# Mutating a nanobody against a polyketide cyclase / dehydrase and lipid transport protein

The target was a polyketide cyclase / dehydrase and lipid transport protein from Marinilabiliaceae, or possibly one domain of it.

Target sequence: MTRFESEIKDVNQPASAIYQVLSNFDNFDHLLPEDKISNWQSFGDSCRFEVVGLGQFGLKIVNKDADKMVKYTADGSVPFNFFLWVQLKEIDSSTTKIKVTLDADLNPMLKMVASGPLKKFVGLLAEAIASHTY

Starting nanobody, numbered sequentially along the chain: QVQLQESGGGLVQAGGSLRLSCAASGSISSLAAVGWYRQAPGKLRELVAAITNKGELLYADSVKGRFTISRDNAKNTVYLQMNSLKAEDTAVYYCNALKRIGFFYRSYWGQGTQVTVSS

Predicted structure:
């Protein structure tokens, strides 16, 4: 697996507020930093959406650690296997540090072309979580 | 919507050479990468060589120094020059292209061309 990590971000929220958004796709409010997504549907622990030009994709939650971590993987067909997770570390009652990590099982051709974009995706997701209105 | 057509396969003696071509139905400059995979009977499909739209190159260790990938954007064609061929190079060779769509990729495959290396 190839690993991509965001910078650590400060979020002016308690970890519980962030966790409530990340642990339920009904609360996700379009956090994914991808503008090719349409037809978003959420089902609590899973979601489905369409990527223009590719077809239907989805995510599902595979691990929850209350106020500390949420882990996701693909729900359905995927171009590559992956795990995506957000770690939360509450510093005080109003501030939490977060980090987004992606492990992707990239074939050599994908690794060559997708590593830059995937690093950027991970950073943009961390930024989206930090700037989200809670 | 990208169609890939391989050509140039055939029967060749060990130590010989072949040049494979992969012609694309659209502009190859719009593709993130084009490459060659091969699959021998009873084996997993493996990468042979790839070239990105920025000209970055990748070769499998087993072919490094013997095979050269190149592209001609004007002809929308990617070439694999295969020199010093060995029996273990016998396989069906497939052209593969990746097109970027946002943070996602779409993969396109050709139908394959047989390369057979006789001793």
């Amino acid at each position: 697996m190839t690993r991509f990590e965001s910078e650590i971000k400060d979020v002016n929220q308690p970890a519980s507020a962030i966790y409530q958004v990340l642990s339920n796709f009904d609360n996700f409010d379009h956090l994914l930093p991808e503008d090719k997504i349409s037809n978003w549907q959420s089902f609590g622990d899973s979601c489905r959406f369409e990527v223009v030009g590719l077809g239907q994709f989805g995510l599902k939650i595979v691990n929850k650690d209350a106020d500390k971590m949420v882990k996701y993987t693909a729900d359905g067909s995927v171009p590559f296997n992956f795990f995506l997770w957000v770690q939360l570390k509450e510093i005080d009652s109003s501030t939490t540090k977060i980090k987004v990590t992606l492990d992707a099982d990239l074939n050599p051709m994908l690794k060559m072309v997708a590593s830059g974009p995937l690093k950027k995706f991970v950073g943009l997701l961390a930024e989206a979580i930090a700037s989200h209105t809670y | 919507q990208v169609q890939l057509q391989e050509s140039g396969g055939g029967l060749v003696q060990a130590g010989g050479s072949l040049r494979l071509s992969c012609a694309a139905s659209g502009s190859i400059s719009s593709l993130a990468a084009v490459g060659w995979y091969r699959q021998a009977p009873g084996k997993l499909r493996e990468l042979v060589a790839a070239i990105t739209n920025k000209g970055e190159l990748l070769y499998a260790d087993s072919v490094k120094g013997r095979f050269t990938i190149s592209r001609d954007n004007a002809k929308n064609t990617v070439y694999l020059q295969m020199n010093s061929l060995k029996a273990e190079d016998t396989a069906v060779y497939y052209c593969n292209a990746l097109k970027r769509i946002g943070f996602f990729y779409r993969s396109y495959w050709g139908q394959g061309t047989q390369v057979t290396v006789s001793s």

All structures and binding effects described here were predicted by computation, and none was measured in an experiment.

## L58→M and F104→Y

The first variant combined L58→M in CDR2 with F104→Y in CDR3, and predicted binding was greatly reduced. F104 had rested against target E34, V51, L54 and F57, whereas the tyrosine met target P79 in a shifted pose. M58 kept target M112 but lost P108, and the nanobody's F103 lost its backbone hydrogen bond to target E34. A hydroxyl may have been hard to accommodate in the largely nonpolar site around F104, although neither mutation was tested alone.

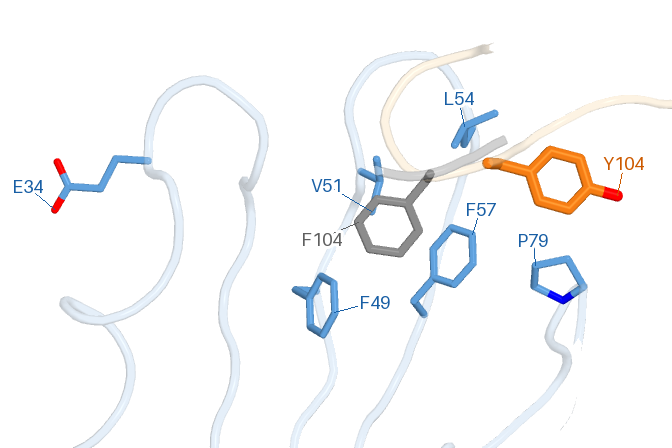
F104→Y beside target E34, V51, L54, F57 and P79, with the old side chain gray, the new one orange and target residues blue. Each close-up shows one of several predicted models, with close polar atoms joined by dashes; the text counts only contacts that most of the models share.

## A32→L and Y105→V

Pairing A32→L in CDR1 with Y105→V in CDR3 was predicted to be very harmful, and the variant could not be placed reliably on the target. A32 had touched target V113. Y105 had covered target L110, V113 and A114 and hydrogen-bonded to the V113 backbone. Valine may have been too short for this helical surface, or leucine too bulky at position 32.

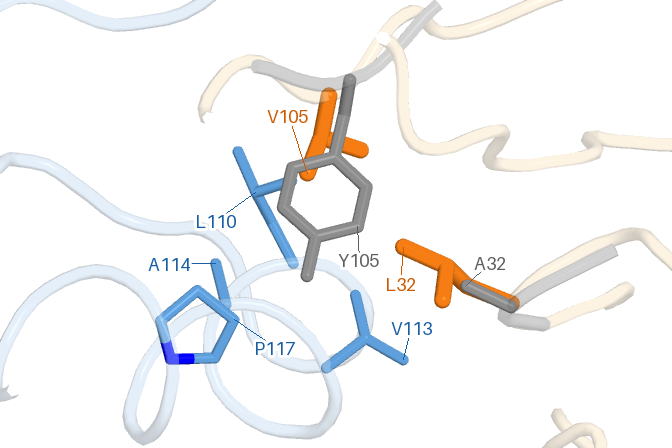
Y105→V and A32→L with target L110, V113, A114 and P117.

## A50→R

With A50→R in CDR2, predicted binding was far weaker, and no dependable arrangement of the complex emerged. The small alanine had sat against target M109. Arginine probably brought too much bulk and charge to a spot beside this nonpolar side chain.

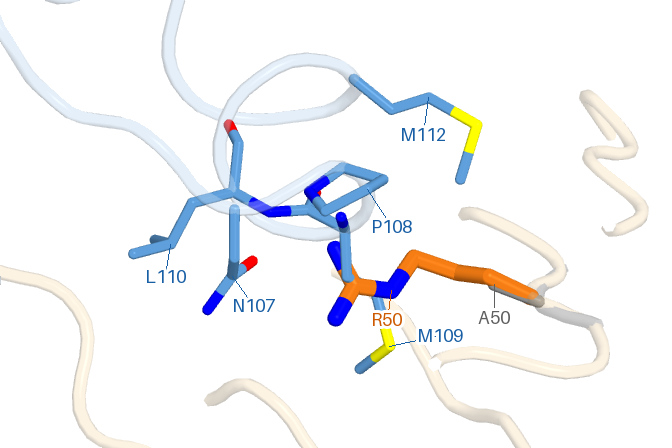
A50→R, laid onto the earlier design's pose, near target P108, M109, L110 and M112.

## Y105→R

Y105→R in CDR3 was predicted to destabilize the complex severely, leaving its geometry uncertain. This single mutation showed that position 105 mattered in its own right. Arginine is long, but its flexible chain and charged tip were presumably poor substitutes for a flat ring lying on target L110, V113 and A114.

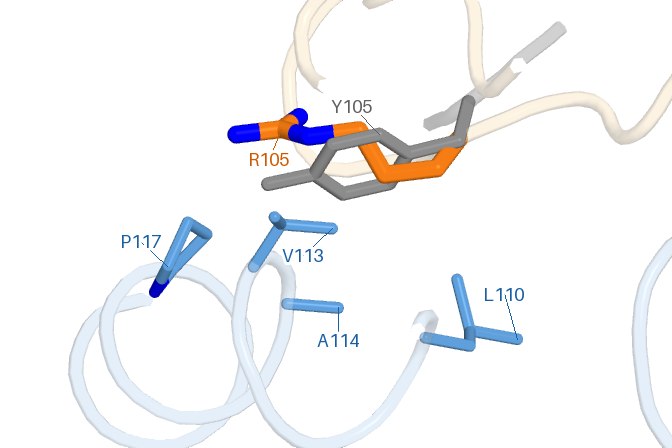
Y105→R near target L110, V113, A114 and P117.

## Y105→F and R106→K

Two CDR3 mutations, Y105→F and R106→K, together improved predicted binding. F105 still covered target L110, V113 and A114, though it had no hydroxyl to bond with the V113 backbone. K106 stayed against target L54 but lacked the arginine's hydrogen bond to the backbone of target G53.

Those hydrogen bonds thus appeared dispensable, and the ring looked like the important feature at position 105. The contacts did not explain the gain, which could not be assigned to either mutation. This variant became the best design so far, and both mutations were carried forward.

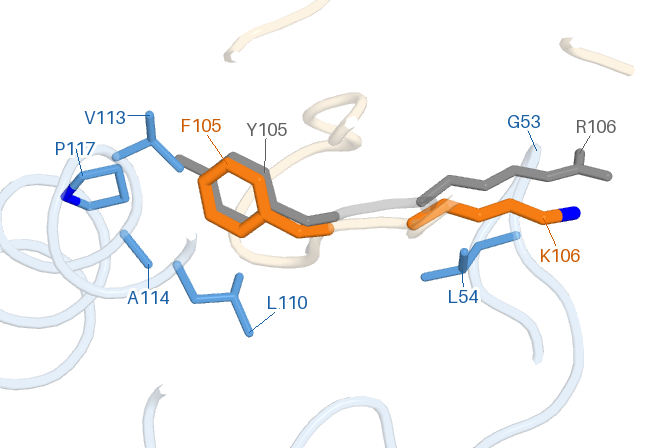
Y105→F and R106→K with target G53, L54, L110, V113, A114 and P117.

## G35→V

G35→V in CDR1 left predicted binding essentially unchanged. Glycine had only grazed target M109, and valine made a fuller contact. Elsewhere in the nanobody, L58 reached M109 and K106 bonded to the target's G53 backbone, but Y37 and A50 lost M109, and A32 lost target V113. The gains and losses may have canceled, and the glycine was retained.

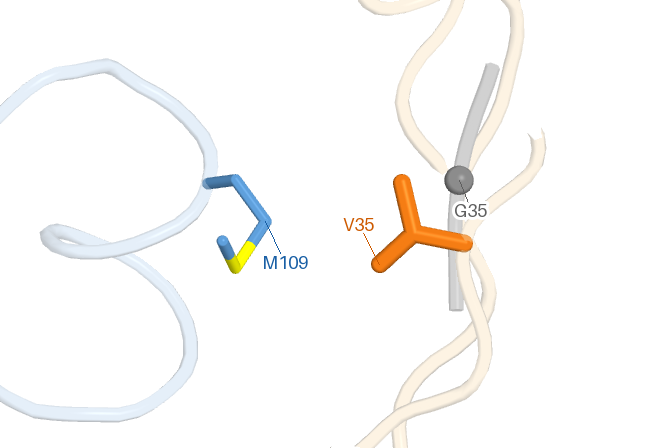
G35→V next to target M109.

## A50→E

Predicted binding was weaker after A50→E in CDR2. Glutamate kept the contact with target M109 and extended to M112, while the nanobody's F103 lost its packing against target E34. The extra reach probably did not repay the cost of placing a carboxylate against methionines. Together with the arginine result, this suggested that a long side chain of either charge was unwelcome here.

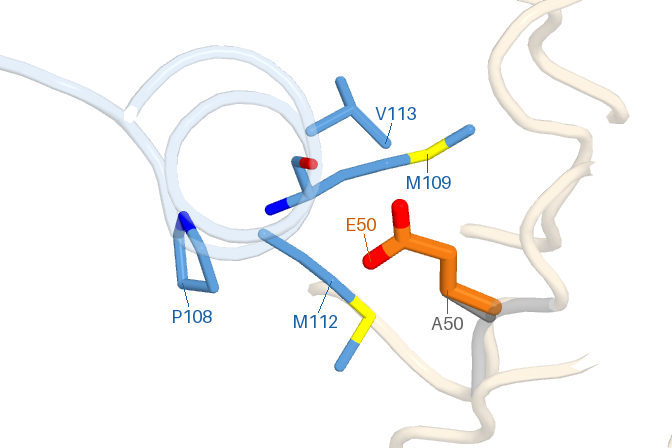
A50→E among target P108, M109, M112 and V113.

## F103→D

The CDR3 mutation F103→D sharply reduced predicted binding. In the best design so far, F103 lay among target P33, E34, P117, K120, F121 and L124, with a backbone hydrogen bond to E34. Aspartate gave up all of this and formed a salt bridge with target K36. Its nanobody neighbors R100 and F104 also lost target P117 and E34, respectively. An ion pair, which must compete with water, apparently could not replace a well-surrounded aromatic ring.

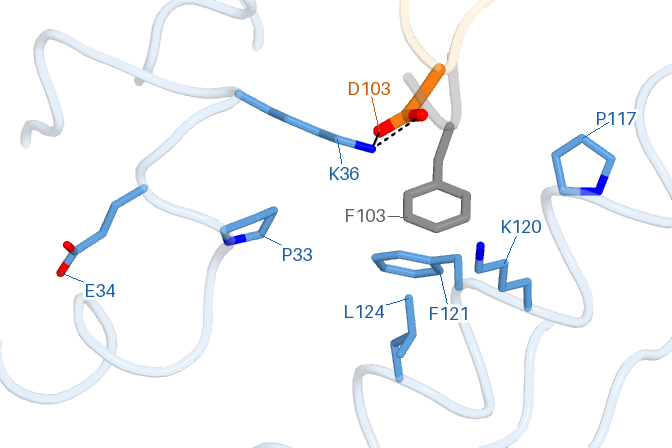
F103→D with target P33, E34, K36, P117, K120, F121 and L124.

## G35→R

G35→R in CDR1 was predicted to be highly damaging, and no convincing bound structure was found. The space between this glycine and target M109 had accepted a valine. Arginine likely overfilled it, while also bringing a charge into nonpolar surroundings.

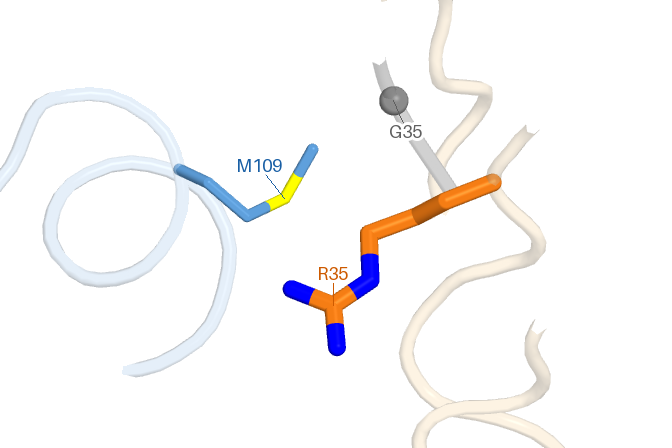
G35→R next to target M109.

## L58→A

Shortening a CDR2 side chain with L58→A was predicted to be harmless, though it offered no advantage and was not kept. Alanine still touched target M112, as leucine had, and the nanobody's A50 gained a contact with the same methionine. The leucine's bulk therefore seemed unnecessary. This cast more suspicion on F104→Y in the first variant, without clearing L58→M.

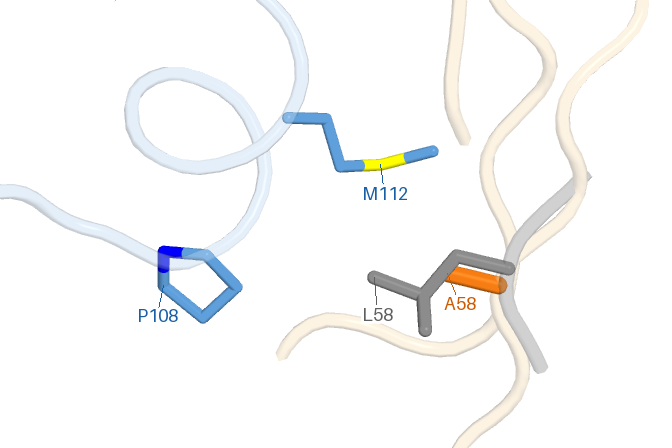
L58→A beside target P108 and M112.

## T52→M

T52→M in CDR2 weakened predicted binding. Threonine had touched both M112 and V113 of the target, but methionine held only M112. A short, branched side chain may have fitted this part of the helix better than a long, flexible one, even though methionine is more hydrophobic.

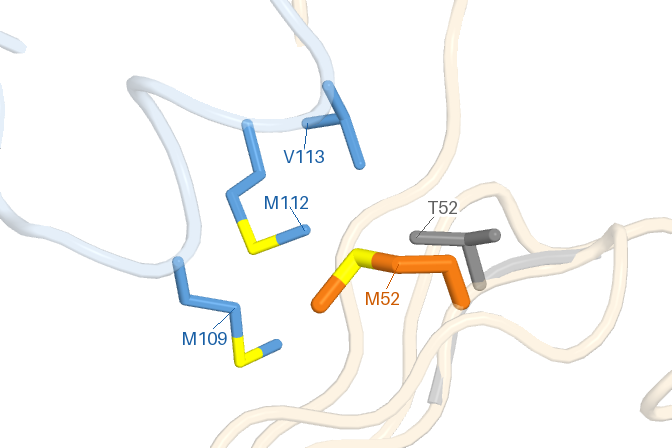
T52→M near target M109, M112 and V113.

## A33→Q and F104→Y

When A33→Q in CDR1 was combined with F104→Y in CDR3, predicted binding fell steeply and the nanobody's position became uncertain. A33 had only brushed target M109 and V113, while F104 had lain against target E34, V51, L54 and F57. Each mutation added a polar group to a mostly nonpolar site, so either could have been responsible. Both variants containing Y104 had now fared badly, which made it suspect but did not isolate its effect.

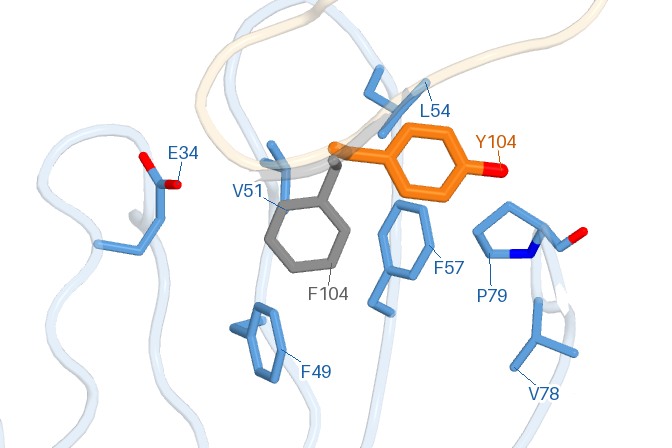
F104→Y, laid onto the earlier design's pose, with target E34, F49, V51, L54, F57 and P79.

## F103→M

F103→M in CDR3 was predicted to destabilize the complex, though less than aspartate had. Methionine preserved the backbone hydrogen bond to target E34 and touched E34 and F121, but lost target P33, P117, K120 and L124. The order of phenylalanine, then methionine, then aspartate suggested that this site needed both nonpolar character and the breadth of a ring.

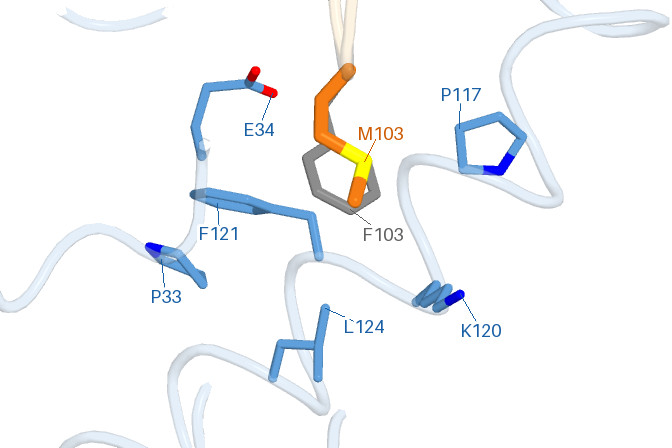
F103→M with target P33, E34, P117, K120, F121 and L124.

## A33→V

Predicted binding was stronger with A33→V in CDR1. Where alanine had scarcely reached target M109 and V113, valine settled against both, and the nanobody's A50 picked up target M112. The added methyl groups probably filled a small gap without introducing the polarity or length of the glutamine tried earlier. V33 joined F105 and K106 in the best design so far.

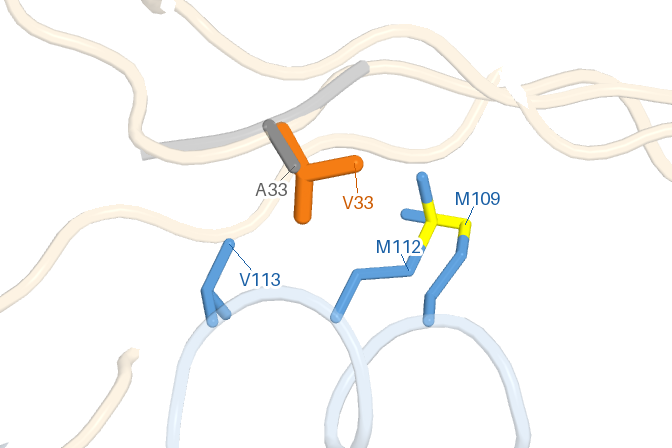
A33→V beside target M109, M112 and V113.

## L57→T

L57→T in CDR2 made no real difference to predicted binding. Leucine and threonine each made only a glancing contact with target M112, so the position probably lay at the rim of the interface. The leucine stayed.

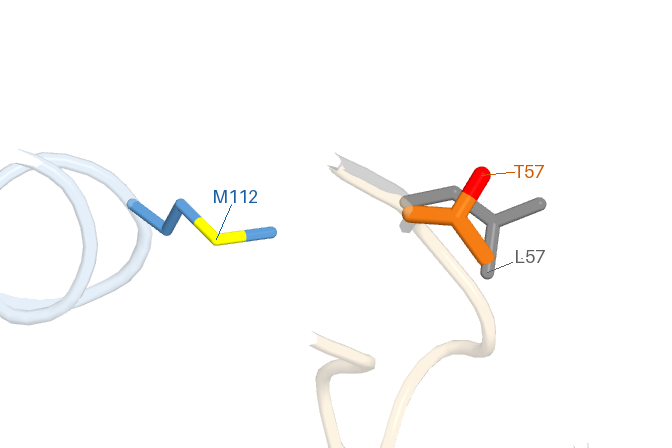
L57→T near target M112.

## L98→Y

L98→Y in CDR3 was predicted to be helpful. Tyrosine kept the leucine's contacts with target M109 and L110, reached P79 and formed a hydrogen bond with N107. Nearby, the nanobody's K99, I101 and F103 gained target L54, V51 and P33, respectively, while F104 lost target L54 and A50 lost target M112.

The ring seemed to extend the nonpolar packing while delivering its hydroxyl to a polar partner, and the adjustments along the loop may also have contributed. Y98 was carried into the best design so far.

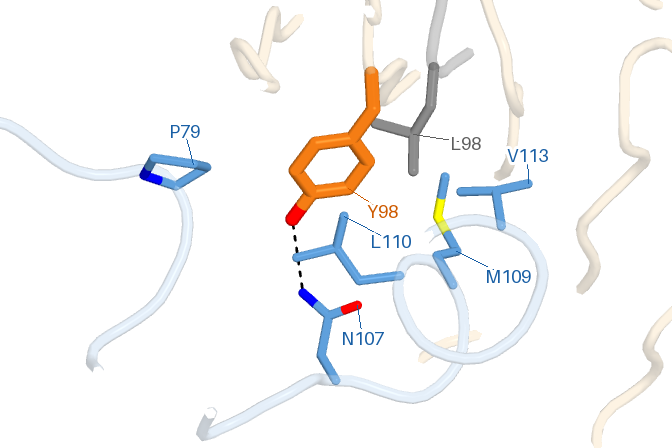
L98→Y among target P79, N107, M109, L110 and V113.

## L57→Q

With L57→Q in CDR2, predicted binding stayed about the same. Like leucine and threonine, glutamine only skimmed target M112. Such tolerance of size and polarity fitted a side chain facing mostly into water, and the mutation was not adopted.

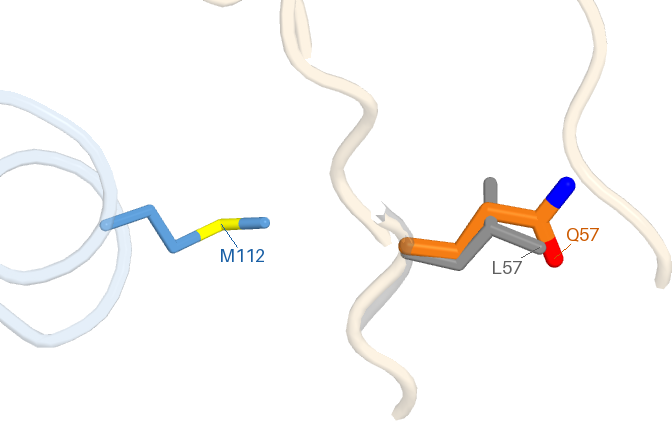
L57→Q near target M112.

## The resulting design

The best design overall carried A33→V, L98→Y, Y105→F and R106→K. Its predicted binding was far stronger than that of the starting nanobody, and its interface was modelled with confidence.

Final sequence: QVQLQESGGGLVQAGGSLRLSCAASGSISSLAVVGWYRQAPGKLRELVAAITNKGELLYADSVKGRFTISRDNAKNTVYLQMNSLKAEDTAVYYCNAYKRIGFFFKSYWGQGTQVTVSS

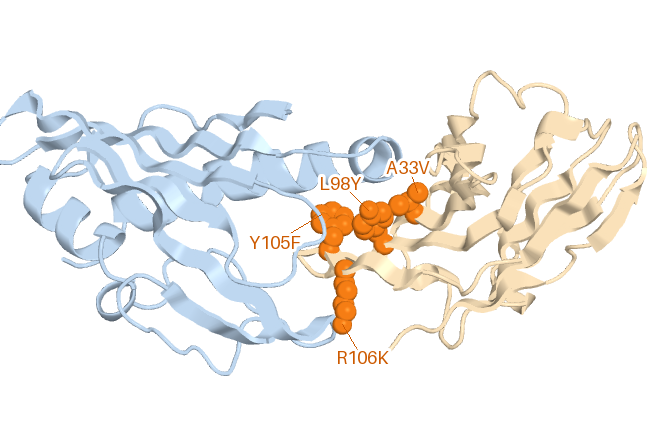
The whole final complex, with the target pale blue, the nanobody pale orange and side chains that differ from the start shown as orange spheres.

## What this target wanted from a binder

The predictions favored aromatic side chains in CDR3. Phenylalanine was preferred at nanobody position 103, against target P33, P117, K120, F121 and L124. Position 105 appeared to need a ring over target L110, V113 and A114, but no hydroxyl. Tyrosine suited position 98, where it could cover target P79, M109 and L110 and bond to N107. Phenylalanine remained the safer choice at 104, against target E34, F49, V51 and F57, although tyrosine was never tried there alone. Lysine at 106, beside target L54, was favored only as part of a pair with F105.

Around target M109, M112 and V113, the predictions favored compact, uncharged side chains on the nanobody: valine at 33, glycine or valine at 35, alanine at 50 and threonine at 52. Position 57 tolerated polar replacements and position 58 tolerated alanine, with no gain at either.

The predictions argued against placing charge on these nonpolar surfaces, as with arginine at nanobody position 35, 50 or 105, glutamate at 50 and aspartate at 103. They also disfavored methionine at 52 or 103. The single mutations predicted to help had enlarged an existing nonpolar contact and, in the case of Y98, paired the added polar group with a partner on the target.